Q: The target is a TyeA family type III secretion system gatekeeper subunit from Spartinivicinus: MYNKEQFFKDLLVLQDKSWVRANDIDNFVNALNLKDAEEVIGFLQQFKQLVREIPVEAFNDMDHRFNLLEAIQEALDIAIEKEEDELQ

The starting nanobody, numbered sequentially along its chain, is: QVQLVESGGGLVQAEGSLRLSCLVSGDSSGVIAWGWYRQAPGKQREFVARIKGDGTIRYADSVRGRFTISKDNSKKTLYLQMGSLQPEDTAVYYCRLLAAFEYWGQGTQVTVSS

Folding the sequences together gives this model.
Amino acid sequence: MYNKEQFFKDLLVLQDKSWVRANDIDNFVNALNLKDAEEVIGFLQQFKQLVREIPVEAFNDMDHRFNLLEAIQEALDIAIEKEEDELQ
Amino acid sequence: QVQLVESGGGLVQAEGSLRLSCLVSGDSSGVIAWGWYRQAPGKQREFVARIKGDGTIRYADSVRGRFTISKDNSKKTLYLQMGSLQPEDTAVYYCRLLAAFEYWGQGTQVTVSS
Repeated sequence: MYNKEQFFKDLLVLQDKSWVRANDIDNFVNALNLKDAEEVIGFLQQFKQLVREIPVEAFNDMDHRFNLLEAIQEALDIAIEKEEDELQ
Repeated sequence: QVQLVESGGGLVQAEGSLRLSCLVSGDSSGVIAWGWYRQAPGKQREFVARIKGDGTIRYADSVRGRFTISKDNSKKTLYLQMGSLQPEDTAVYYCRLLAAFEYWGQGTQVTVSS
């Protein structure tokens, strides 16, 4: 299970970027060595939810929060397509 | 909290048609994807079709041109229209809702006889 200590460490690394892209999320997820696209989807859903639960005031600004959530969603869309490919 | 209930499965002759329904109850806001999957005995679960939150649709290659996915927001129902059915389409069909959590229905059996 992805714990809160690791979540905050990962969040700090992502927030250090001026603009987070889906590729940044992909690199981060690849480092977790998850087994398949289904596990990647599960992780990204959990990560997205954890980010949504953080008070807006904890982010550098509203643009960074929005950017991070959009990058996670784009990575999630990619993982969904990979899962569909794997289940064909 | 979301619940999914599939219906419309049954026995049908090859080349026949069938329409599956998936009634969605509860809060379905923030949905990433609505989808259909199927699983035949002893096989891995297989992707069939999905609609994303932005409305884009994808079909598995094995069903493209024969199946149509749609949804009716007023009835909170996801549909799968299946045409030109073949024995290899025999499976339990599941609807799936991907949102903050992943939800699956109980499944509905489709059996296609030759």

A: All structures and effects of mutations here are inferred by computation, not measured.

Q: What do R58->N and R96->N together do to target engagement?

A: Engagement is predicted to be far weaker. In the starting design, our reference, CDR2's R58 forms salt bridges with target E84 and D85 and hydrogen-bonds to the E81 backbone, while CDR3's R96 pairs with target E83. Asparagine is shorter and uncharged, and the mutant has no reliable placement. Either loss could be responsible.

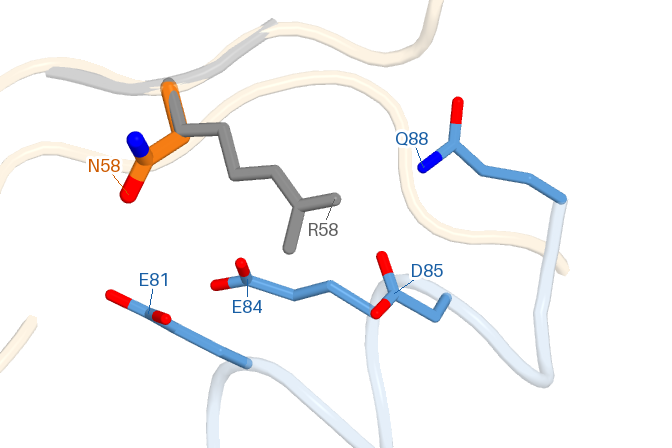
R58->N overlaid on the earlier pose near target E81, E84 and D85, with the old side chain gray, the new one orange and target residues blue. These views use one predicted model apiece and draw its polar contacts as dashes; a bond that most other predictions lack is treated as absent in the text.

Q: What is the net effect of R50->H with K52->T, both in CDR2?

A: A large predicted loss in binding. R50 bridges to target E81 and E84, and K52 to target D77. Neither replacement offers a long, reliably positive side chain to this acidic helix, which may be why no convincing complex emerges.

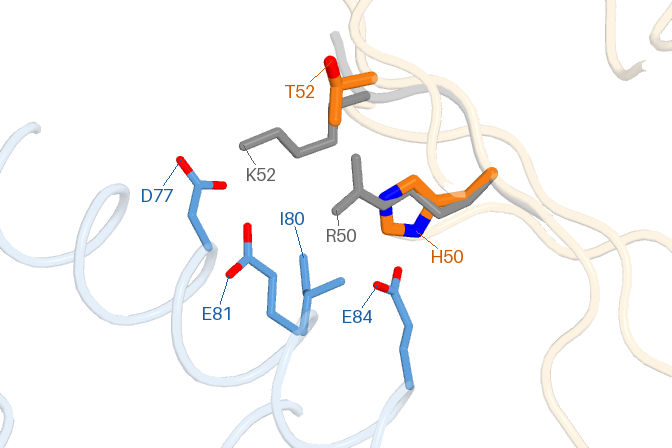
R50->H and K52->T overlaid on the earlier pose near target D77, E81 and E84.

Q: Which way does L98->S in CDR3 shift affinity?

A: Neither way; predicted affinity is about unchanged. L98 rests against target I41, Q45 and I80, whereas serine makes no lasting contact. Binder R50 also stops packing on target E84, while binder E102 settles against target E38. The leucine's hydrophobic contact appears dispensable, though the reference retains it.

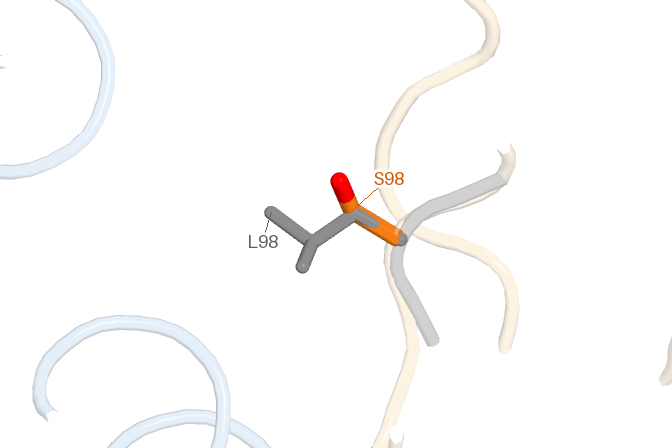
L98->S with the old binder overlaid on the new pose, and no target residue near enough to show.

Q: What would you anticipate from R50->K with A99->G?

A: A steep decline in predicted binding, with no dependable pose. Lysine keeps the charge but lacks the broad guanidinium group that R50 presents to target E81 and E84. Glycine may loosen CDR3 where the A99 backbone hydrogen-bonds to target Q45. This mutant alone cannot separate the two.

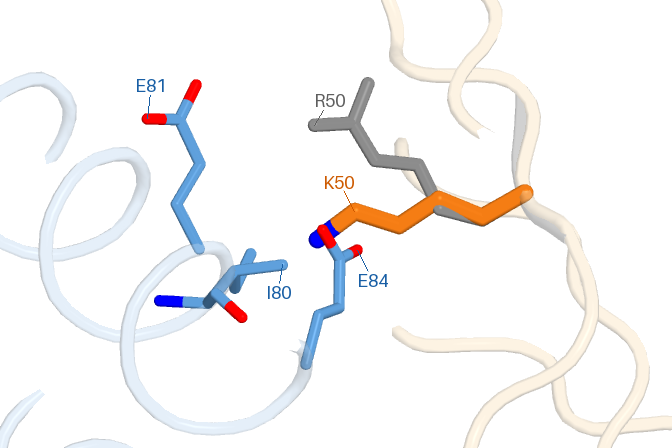
R50->K overlaid on the earlier pose near target I80, E81 and E84.

Q: How does engagement respond to G30->D with F101->G?

A: It is predicted to be stronger. In CDR1, G30 has no stable contact, but aspartate forms a salt bridge with target R52. In CDR3, F101 only grazes target Q45, and glycine makes no persistent contact. The new charge pair or the removal of a bulky ring could each help. Both mutations enter the reference.

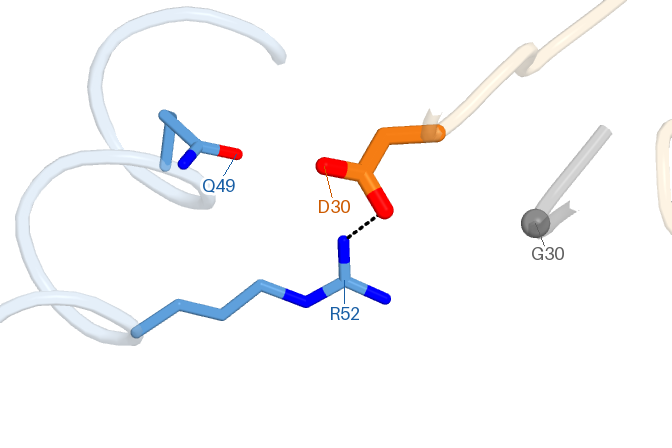
G30->D beside target Q49 and R52.

Q: What is the net effect of A99->N?

A: None is predicted. Asparagine keeps alanine's backbone hydrogen bond to target Q45, a bond that needs no particular side chain. The binder's G101 backbone also reaches Q45, without evident benefit. A99 stays.

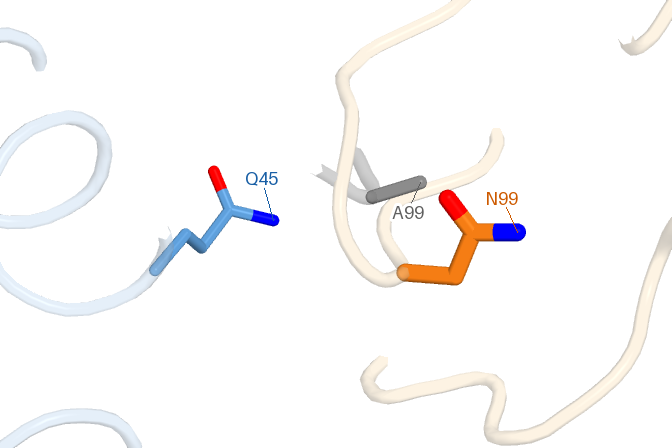
A99->N beside target Q45.

Q: In which direction does K52->L move affinity?

A: Sharply downward, in the prediction. Leucine cannot replace lysine's salt bridge to target D77, and the binder no longer docks convincingly. Since this mutation stands alone, it suggests that the charge pair is a major anchor.

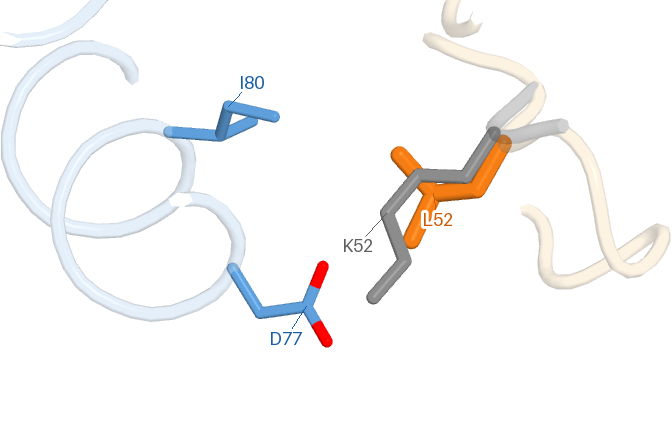
K52->L overlaid on the earlier pose near target D77 and I80.

Q: What should we expect from D30->N with R50->E?

A: A large decline in predicted binding, with no trustworthy pose. Asparagine removes the charge that pairs with target R52. Glutamate puts a negative charge where R50, in the current reference, packs and pairs with target E84. Repulsion is plausible, but neither mutation is isolated.

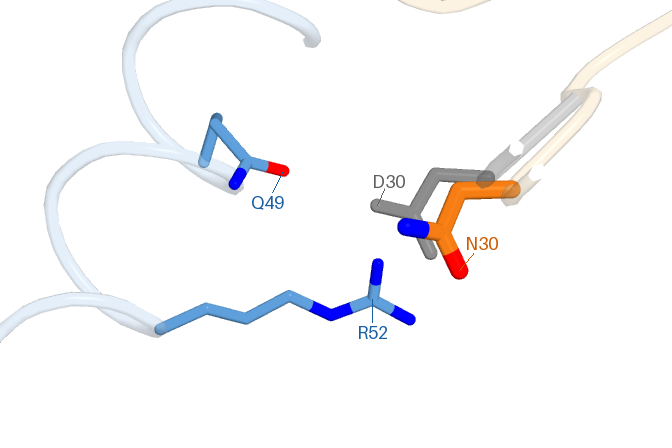
D30->N overlaid on the earlier pose near target Q49 and R52.

Q: What does A99->S mean for engagement?

A: Probably no change. Serine makes the same backbone hydrogen bond to target Q45, and its hydroxyl finds no new partner. The reference keeps alanine.

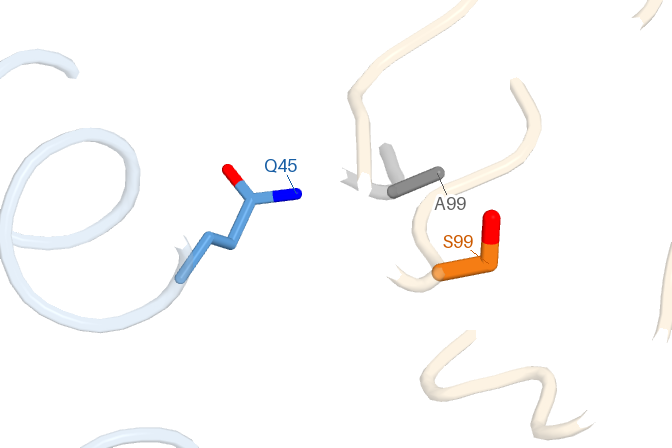
A99->S beside target Q45.

Q: And the net effect of A99->G by itself?

A: Essentially none on predicted binding, so it is not adopted. The backbone bond gives way to glancing contacts with target I41, G42 and Q45. Binder D30, Q44 and L98 also lose their contacts with target R52, L87 and I80, respectively, so these seem individually nonessential. This tolerance points to R50->K as the likelier cause of the earlier paired loss, although the reference has since changed.

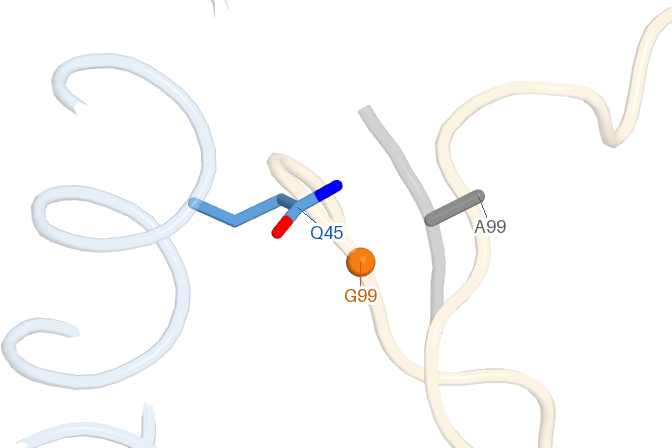
A99->G beside target Q45.

Q: Which way does E102->T in CDR3 shift affinity?

A: Upward; affinity likely rises. E102 lies near target E38 and E83, like charge against like. Threonine presumably relieves that repulsion, and it hydrogen-bonds to target Q45. The binder's G101 backbone also bonds to Q45 and its framework Y37 to target E83, while its I32 leaves Q45. This mutant becomes the reference.

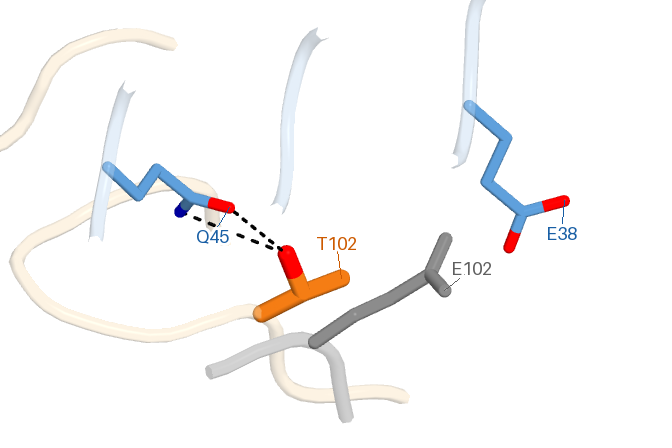
E102->T beside target E38 and Q45.

Q: What do you anticipate for R50->L with A100->I?

A: A severe decline in predicted binding, with no credible docking. Leucine cannot make R50's salt bridge to target E84. Isoleucine adds branched bulk in CDR3, where A100 just brushes target Q45 and Q49. The result fits the other mutants lacking R50, but I100 may contribute.

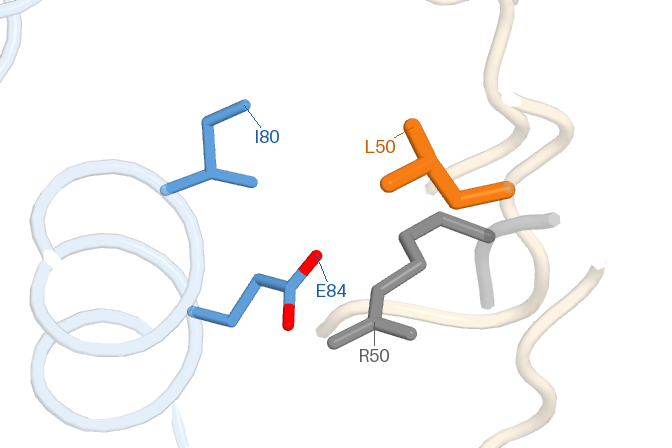
R50->L beside target I80 and E84.

Q: What is the consequence of T102->H for engagement?

A: Probably weaker engagement. Histidine trades threonine's bond to target Q45 for packing on target E38 and I41 and a hydrogen bond to the E38 backbone. Binder D30 and I32 now touch Q45, but D30 loses target R52, Y37 loses target E83, and A99 loses its Q45 bond. The larger ring seems to shift the fit unfavorably, and T102 stays.

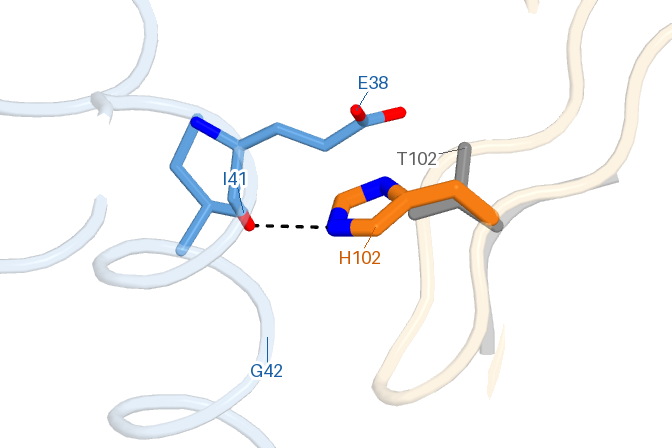
T102->H with the old binder overlaid on the new pose, near target E38, I41 and G42.

Q: What is the net effect of K52->I with R96->H?

A: A large predicted loss, leaving the binder's position uncertain. The mutations remove the side chains that form salt bridges with target D77 and E83. Given K52->L, losing the lysine could suffice, so R96's own importance remains unresolved.

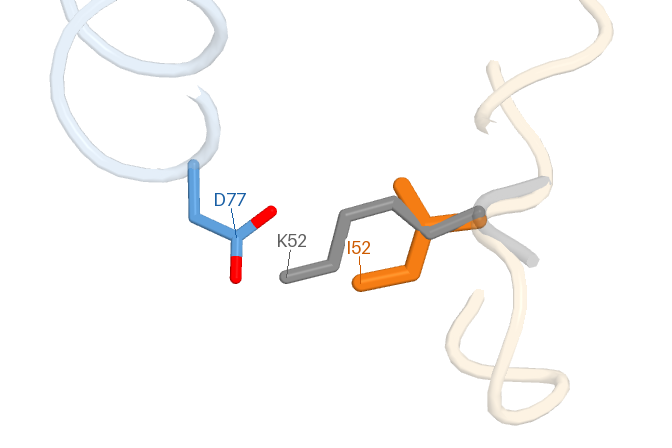
K52->I overlaid on the earlier pose near target D77.

Q: Where does R50->P take affinity?

A: Far downward, by prediction. Proline still touches target E84 but cannot pair with its charge, and may distort the binder's strand. Binder F47 loses its packing and backbone bond with target L87, and Y37 its bond to target E83. Binder D54 comes near the like-charged target D77. New contacts from binder K52 to target E81 and binder I32 to target L76 do not compensate.

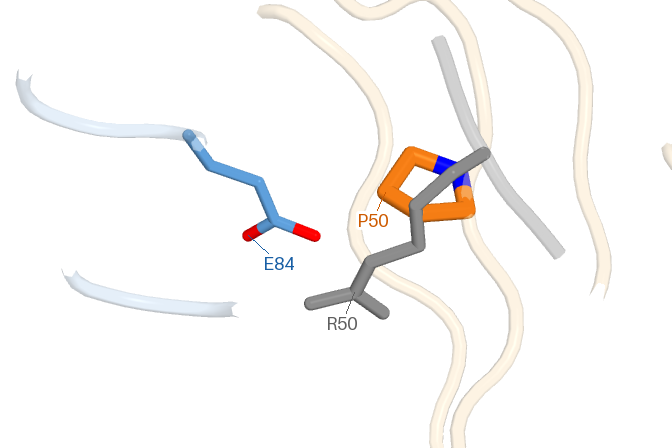
R50->P beside target E84.

Q: What outcome do you expect for R58->P?

A: A large decline in predicted binding, and no settled pose. Proline gives up the salt bridges to target E84 and D85 and the bond to the E81 backbone. That suggests another anchor, though proline's backbone constraint could also matter.

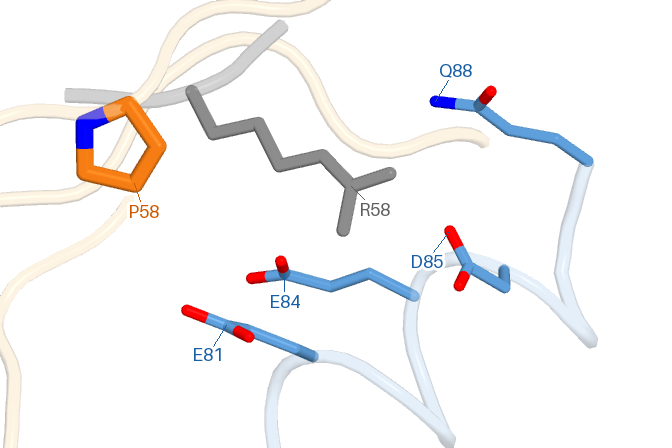
R58->P beside target E81, E84 and D85.

Q: Which design is best overall?

A: The one carrying G30->D, F101->G and E102->T. It is predicted to bind far better than the start, with moderate confidence in the modelled interface. Its sequence is: QVQLVESGGGLVQAEGSLRLSCLVSGDSSDVIAWGWYRQAPGKQREFVARIKGDGTIRYADSVRGRFTISKDNSKKTLYLQMGSLQPEDTAVYYCRLLAAGTYWGQGTQVTVSS

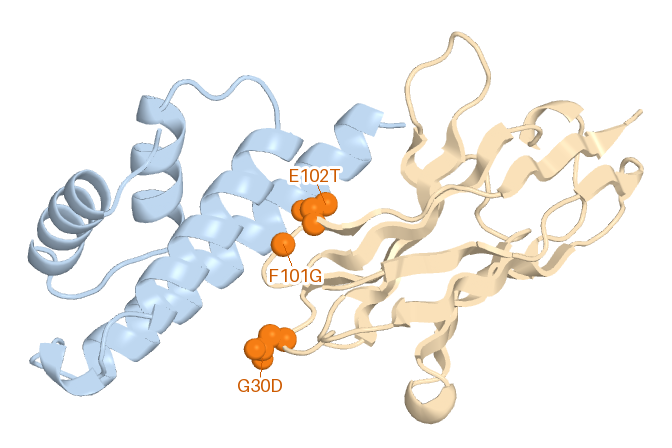
The final complex, with the target pale blue, the binder pale orange and side chains that differ from the start as orange spheres.

Q: What does this target want from a binder?

A: Above all, the predictions favor long, positive side chains facing its acidic helix: K52 for target D77, R50 for target E84, and R58 for target E84 and D85. R96 pairs with target E83, but is never changed alone. Framework Y37, Q44, F47, A60 and D61 hold the target's terminal L87 and Q88 through packing and backbone bonds, though none is mutated.

Around target Q45, the predictions favor a small, neutral hydrogen-bonding residue such as threonine at binder position 102. They also favor aspartate at 30, facing target R52, together with glycine at 101. Position 99 accepts several small or polar residues, and 98 tolerates serine. They argue against glutamate or histidine at 102, and most strongly against uncharged or proline replacements at 50, 52 and 58; even lysine at 50 looks doubtful.